The surface that the binder covered on its target, a bacterial DUF5615 domain-containing protein, ran across a helical face, a neighbouring strand and the loops nearby. It mixed aliphatic and aromatic side chains with charged ones, several of them arginines. The binder was a helical minibinder of 80 residues. All structures and binding effects described here were computed, not measured.

Target sequence: MTFRFLLDEDLPPKAAEIARGLGLDAVSVHEVSRAGRAISDPEQLRYAAEEGRILVTRNRDDFIRHTVEFYRKGELTAGVLIVTGGLPNDRPEKISRALLRWEEARRERPESFGTHSLDFLGSGVD

Starting binder sequence: MTLEEVKKELKKIEEKYKKDPKNSKKYFKQIIKALIKYYKDNGLDLKEAKYRIRILRAMYNTLGIDIADIIDFVIKFFLN

In silico complex, binder last:
């Protein structure tokens, strides 16, 4: 079992492309948008869960709130990764390499991250 | 502090909070201290603890999430 990722609209689609080149299962919402329809944050989290993809986002506050709301309602998620400021959009390769490091650290423990899970995605510099 | 001991401690904090809700910041600090002690006593990754604490701070300080809900979240998702 491998981790799968969905990068939200605030992240560069190039990061998903580079991540795939590194061997990750990653797509961007720009690549899978339904017929140009705007998708609300809860709908996006629900879509990610249906696809078994961890939602990758910069929107910390909204997606922490949505995760808690889904938990309270008994609705599943596939987890959320919150991208930090050390991984800027004009450096999509840094985002992709951070996803690879995150996945490599957890590859042998796939059940360690799943429904209602939350974590930060960092640059590797603490 | 074992896994069962930290769960018991968090439940005690919740019960104290319910009887004294105006002092929520005091109880939030106790949650953070309990989580840090659990990680230290079990040789767990303190970098992971730092990230989880940042999430809890956002829940409490920014989002105004109730202490009882924060404790329930910690028990179910950070300690399992």
């Amino acid at each position: 079992m491998t981790f799968r990722f969905l990068l939200d609209e605030d992240l560069p689609p190039k990061a998903a492309e580079i991540a795939r080149g590194l061997g990750l299962d990653a797509v961007s919402v720009h690549e899978v948008s339904r017929a140009g329809r705007a998708i609300s944050d809860p709908e996006q989290l629900r879509y990610a869960a249906e696809e078994g993809r961890i939602l990758v986002t910069r929107n910390r506050d909204d997606f922490i709130r949505h995760t808690v709301e889904f938990y309270r309602k008994g609705e599943l998620t596939a987890g959320v990764l919150i991208v930090t400021g050390g991984l800027p959009n004009d450096r999509p390769e840094k985002i992709s390499r951070a996803l690879l490091r995150w996945e490599e650290a957890r590859r042998e423990r796939p059940e360690s991250f799943g429904t209602h899970s939350l974590d930060f995605l960092g640059s590797g510099v603490d | 502090m074992t896994l069962e001991e930290v769960k018991k401690e968090l439940k005690k904090i919740e019960e104290k909070y319910k009887k004294d809700p105006k002092n929520s910041k005091k109880y939030f600090k106790q949650i953070i201290k309990a989580l840090i002690k659990y990680y230290k006593d079990n040789g767990l990754d303190l970098k992971e603890a730092k990230y989880r604490i940042r999430i809890l701070r956002a829940m409490y300080n920014t989002l105004g999430i109730d202490i009882a809900d924060i404790i329930d979240f910690v028990i179910k998702f950070f300690l399992n």

Each mutant carried one swap and was compared with the parent, meaning the best design up to that point. A swap was carried forward only if it improved on the parent.

## Mutant 1: R54V

R54V appeared to have essentially no effect on predicted binding. The swap put a small, branched hydrophobic residue in place of a long, charged one in binder helix 3. Neither parent nor mutant could be placed reliably on the target, so there were no contacts to compare.

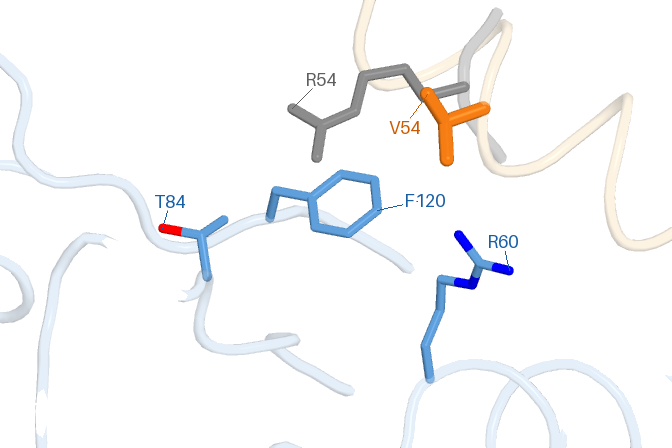
R54V near target R60, T84 and F120, with the old side chain in gray, the new one in orange and target residues in blue. Each close-up shows one of several predicted models, with close polar atoms joined by dashes; the text goes by what most predictions agree on, which may be fewer bonds.

## Mutant 2: R54I

In the computations, R54I was predicted to leave binding about the same. The isoleucine rested against target F120, a reasonable partner for an aliphatic side chain, but this contact brought no clear advantage.

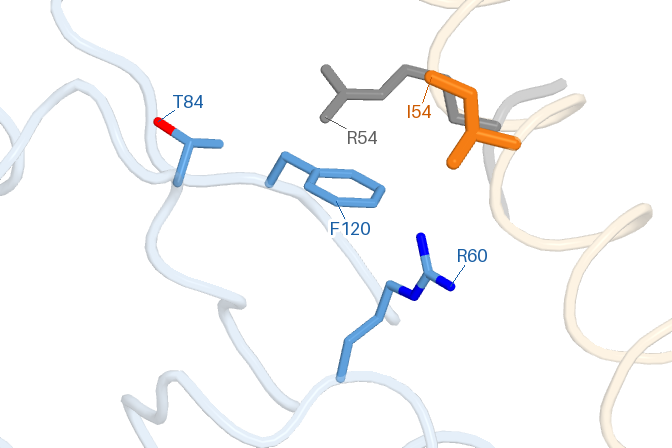
R54I with target R60, T84 and F120.

## Mutant 3: I55K

With I55K built in, the binder was expected to be a looser partner. Neither model settled into a trustworthy arrangement, so contacts could not explain the loss. One possibility was that this helix 3 position needed a hydrophobic side chain.

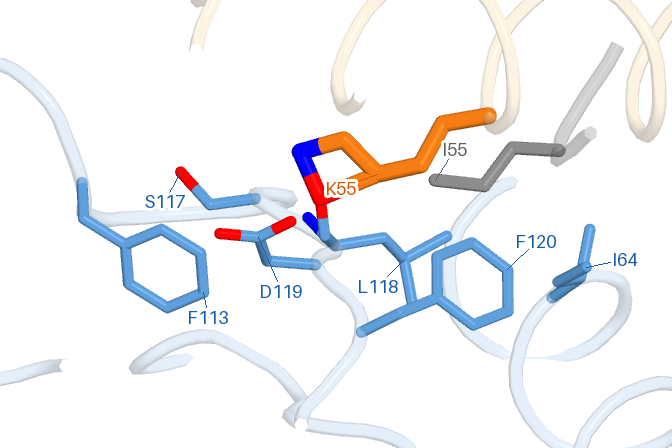
I55K with target I64, L118 and F120.

## Mutant 4: F73Y

The predicted verdict on F73Y was improved binding. The tyrosine, in binder helix 4, hydrogen-bonded to the backbone of target H116 and L118 and packed against L118, whereas the parent had lacked a well-defined placement. Tyrosine differs from phenylalanine only by a hydroxyl, which plausibly helped fix the binder in position. This mutant became the parent.

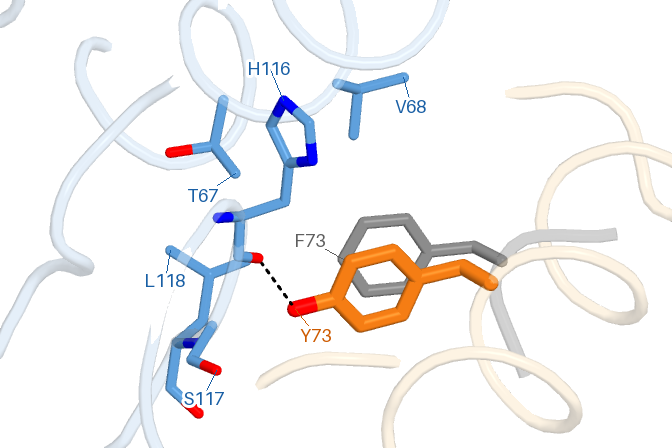
F73Y beside target H116, S117 and L118.

## Mutant 5: T62N

With T62N, the binder's modelled hold on the target was about unchanged. Threonine in helix 3 only grazed target R60 and D61, as did asparagine. These small, neutral polar residues seemed interchangeable here.

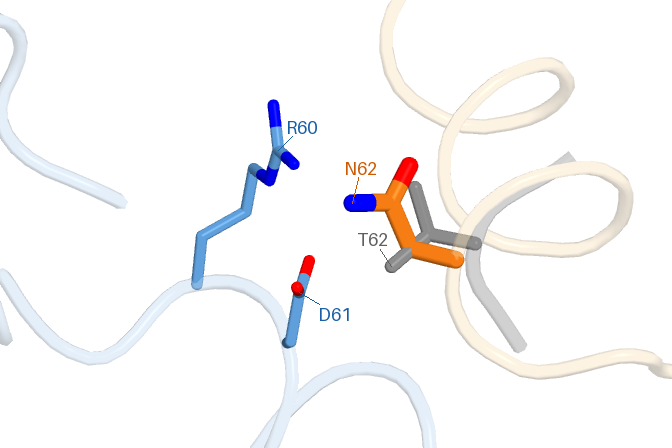
T62N near target R60 and D61.

## Mutant 6: R54P

Following R54P, the binder was predicted to bind more weakly. Arginine had lain against target F120, which proline scarcely reached, and binder A58 lost its contact with target R60. Proline lacks the backbone NH needed for helical hydrogen bonding, so it may have distorted helix 3.

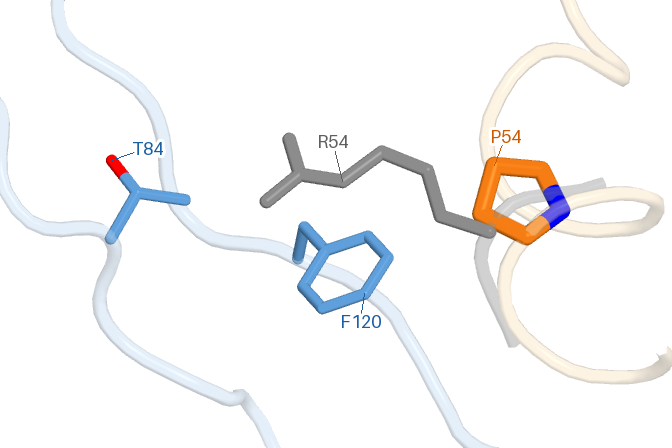
R54P with target T84 and F120.

## Mutant 7: A58I

A58I appeared to improve predicted binding greatly. Alanine in helix 3 had touched only target R60. Isoleucine kept that contact and reached target I64, while binder M59 gained packing against target V68. The larger hydrophobic side chain probably filled a gap against the target's helical face. The swap was carried forward alongside F73Y.

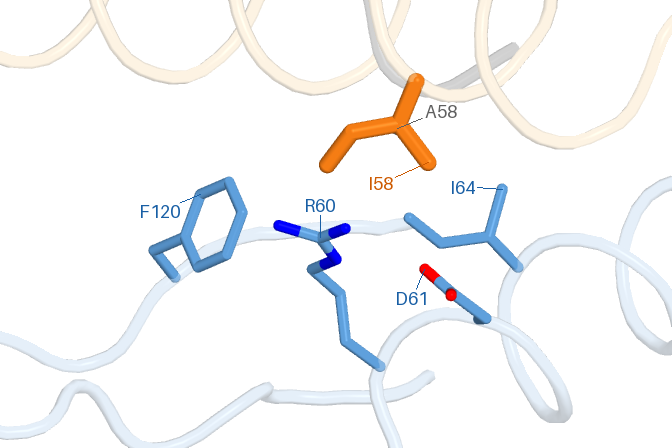
A58I among target R60, D61, I64 and F120.

## Mutant 8: L63W

L63W was predicted to weaken binding severely. Leucine in helix 3 had nestled against target D61, I64 and R65, with its backbone hydrogen-bonded to R65. The mutant had no dependable placement, suggesting that tryptophan's double ring was too large for this spot, despite being hydrophobic.

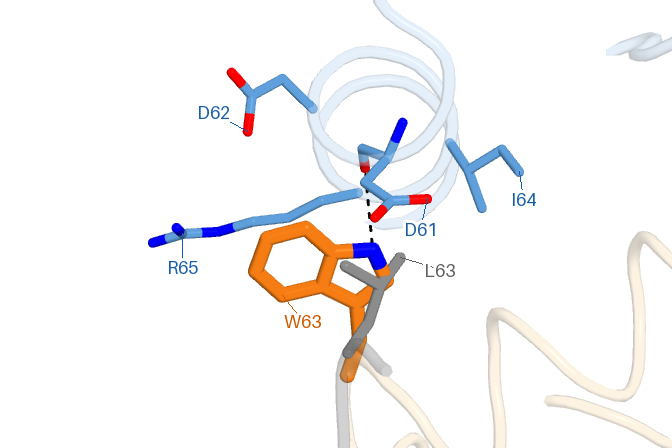
L63W with target D61, I64 and R65.

## Mutant 9: T62D

Engineering in T62D made the binder a looser partner in the model. Where threonine had brushed target R60 and D61, aspartate formed a salt bridge with R60, so the contacts alone did not explain the loss. The cost of stripping water from a charge, or the nearness of acidic target D61, may have outweighed the pairing.

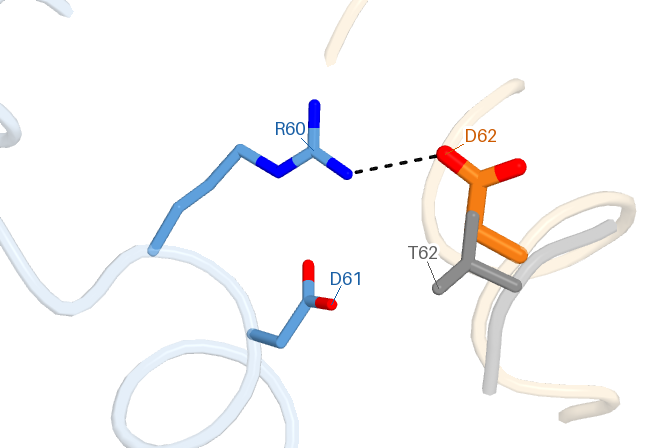
T62D beside target R60 and D61.

## Mutant 10: M59G

For M59G, the computed verdict was much worse binding. Methionine had covered target I64 and V68, and without it the binder could not be positioned with confidence. Glycine likely cost both hydrophobic packing and stability in helix 3, since its flexible backbone disfavors helices.

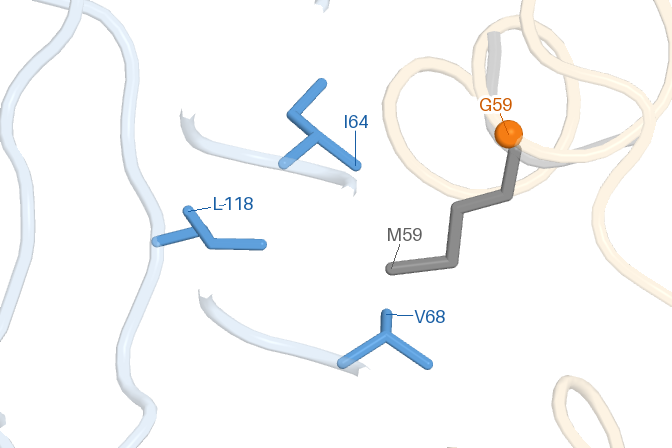
M59G with target I64, V68 and L118.

## Mutant 11: I58H

With I58H, the predicted hold loosened sharply. Isoleucine had packed against target R60 and I64, whereas histidine left the binding arrangement uncertain. Set beside the alanine result, this suggested that position 58 needed aliphatic bulk, which a flat, polar ring could not supply.

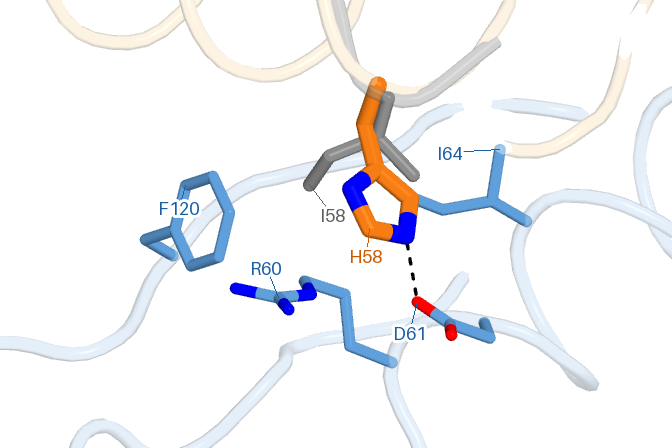
I58H near target R60, D61 and I64.

## Mutant 12: I55E

Following I55E, the binder was expected to bind far more weakly. In the parent, isoleucine sat on L118 and F120 of the target strand, but the mutant found no reliable fit. Burying a carboxylate against these nonpolar residues would be costly, an inference consistent with the earlier loss from lysine.

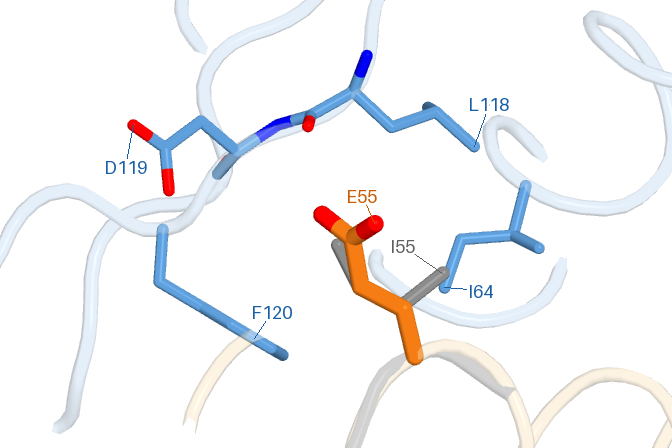
I55E, laid onto the parent's pose, with target I64, L118, D119 and F120.

## Mutant 13: I55Y

I55Y appeared to impair predicted binding heavily. Isoleucine's packing against target L118 and F120 again gave way to an uncertain placement. Because tyrosine is uncharged, size and shape probably mattered at position 55 as well as charge.

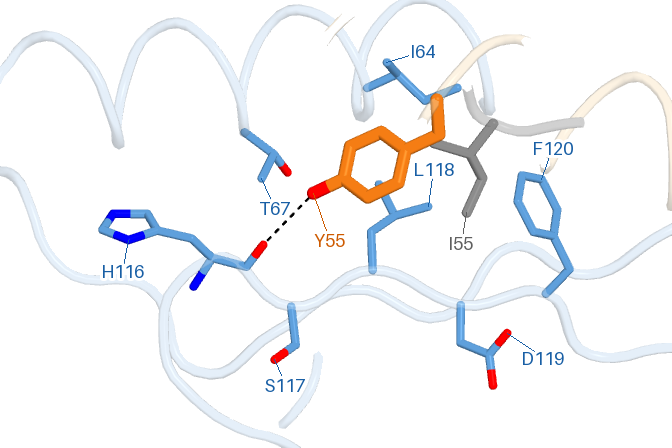
I55Y among target I64, T67, L118 and F120.

## Mutant 14: Y51K

In the calculations, Y51K was predicted to strengthen binding. Lysine in helix 3 retained tyrosine's packing against target F120 and added a salt bridge to target D119, while binder E48 gained one to target R106. Like charges also drew close, binder K51 to target R106 and binder E48 to target D119, but attraction apparently prevailed. This mutant became the parent.

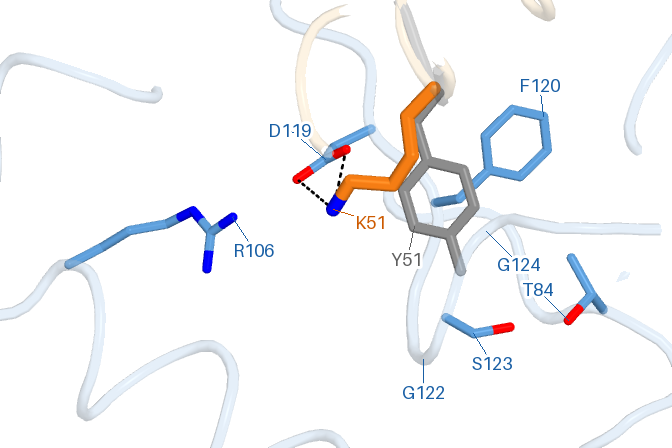
Y51K with target R106, D119 and F120.

## Mutant 15: T62H

Once T62H was introduced, the target was expected to find the binder a looser partner. Histidine, like threonine, made only glancing contact with target R60 and D61, leaving the decline unexplained.

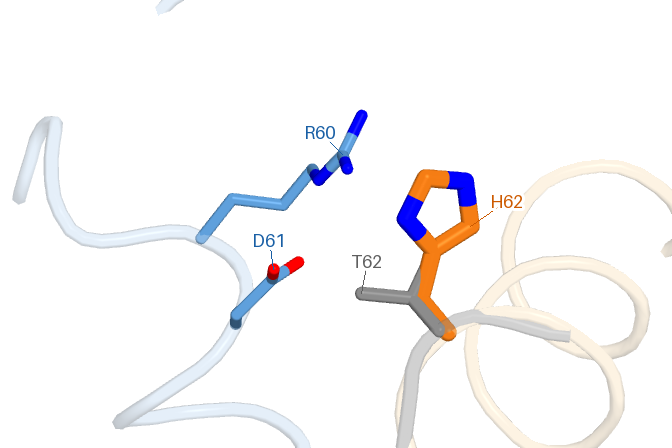
T62H near target R60 and D61.

## Mutant 16: D72W

The modelled verdict on D72W was far worse binding. Aspartate in helix 4 had both packed against and hydrogen-bonded to target Y71, and tryptophan kept only the packing. Binder K76 also lost touch with Y71, although binder Y73 gained packing against target H116. The lost hydrogen bond and added bulk may together have disturbed the fit around target Y71.

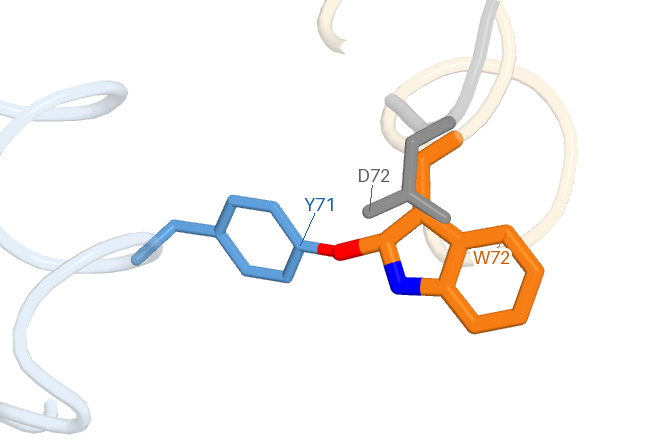
D72W beside target Y71.

## Mutant 17: F77I

With F77I, the computed hold on the target tightened. Both side chains, in helix 4, lay against target Y71 and H116, so the contacts offered no clear reason. A smaller aliphatic residue may simply have fitted those rings more comfortably. The swap was kept in the parent.

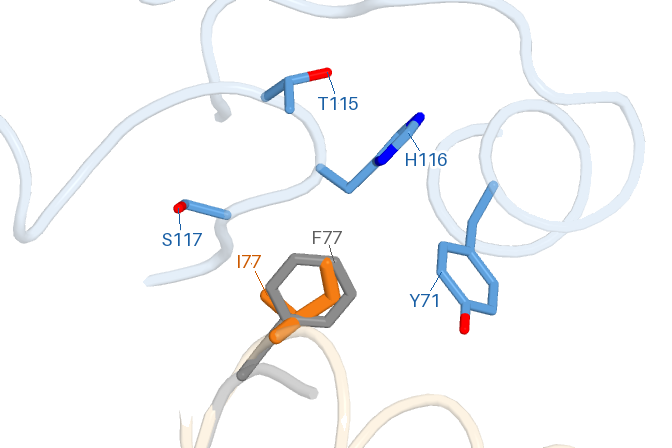
F77I with target Y71, T115 and H116.

## Mutant 18: Y73I

Following Y73I, predicted binding was weaker. Isoleucine packed against target V68 and Y71 but gave up tyrosine's hydrogen bond to the target H116 backbone. Packing also disappeared between binder D69 and target R72, and between binder I77 and target Y71. As with phenylalanine, the comparison pointed to the value of the hydroxyl.

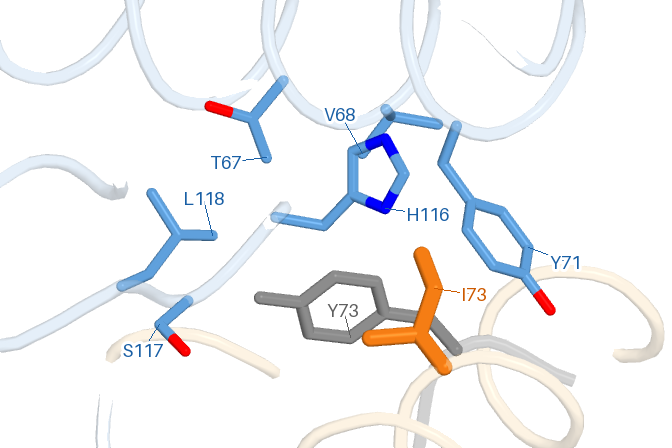
Y73I among target V68, Y71 and H116.

## Mutant 19: I77V

I77V appeared to make little difference to predicted binding. Valine preserved the contacts with target Y71 and H116, suggesting that either compact, branched side chain would serve. The parent kept its isoleucine.

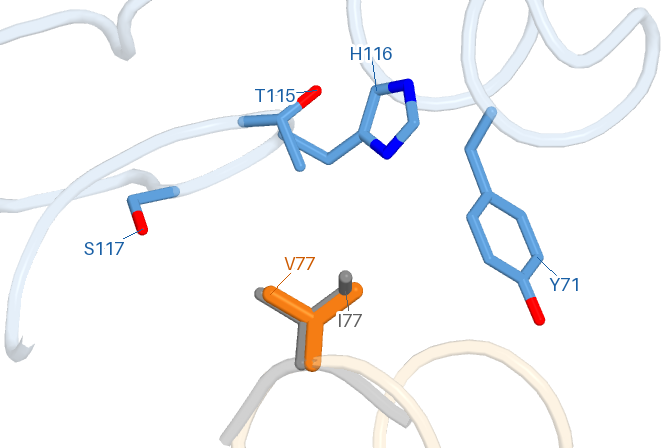
I77V with target Y71, T115 and H116.

## The final design and the target's preferences

The best design was Y51K+A58I+F73Y+F77I. It was predicted to bind far better than the start, and its interface was modelled with confidence.

Final binder sequence: MTLEEVKKELKKIEEKYKKDPKNSKKYFKQIIKALIKYYKDNGLDLKEAKKRIRILRIMYNTLGIDIADIIDYVIKIFLN

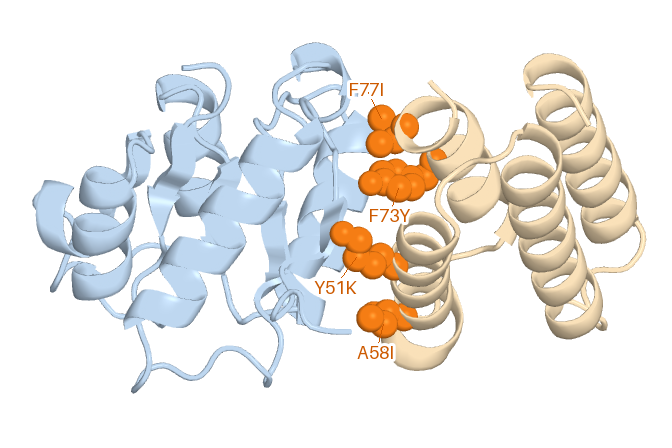
The final complex, with the target in pale blue, the binder in pale orange and side chains differing from the start as orange spheres.

The predictions favored a closely fitted aliphatic core on binder helix 3. Binder I55 met target L118 and F120, while binder I58, M59 and L63 gathered around target I64. Charge or tyrosine at 55, alanine or histidine at 58, glycine at 59 and tryptophan at 63 were all disfavored.

Around that core, the models preferred specific polar partners: tyrosine at binder 73 for the target H116 backbone, aspartate over tryptophan at 72 for target Y71, and lysine at 51 for target D119, accompanied by binder E48 pairing with target R106. At binder 77, isoleucine or valine suited target Y71 and H116.

Binder 62 fared best with a small, neutral residue, threonine or asparagine, rather than aspartate or histidine. Binder 54 accepted valine or isoleucine, though these were tried only in the poorly placed starting design, and the predictions favored keeping proline out of that helical position.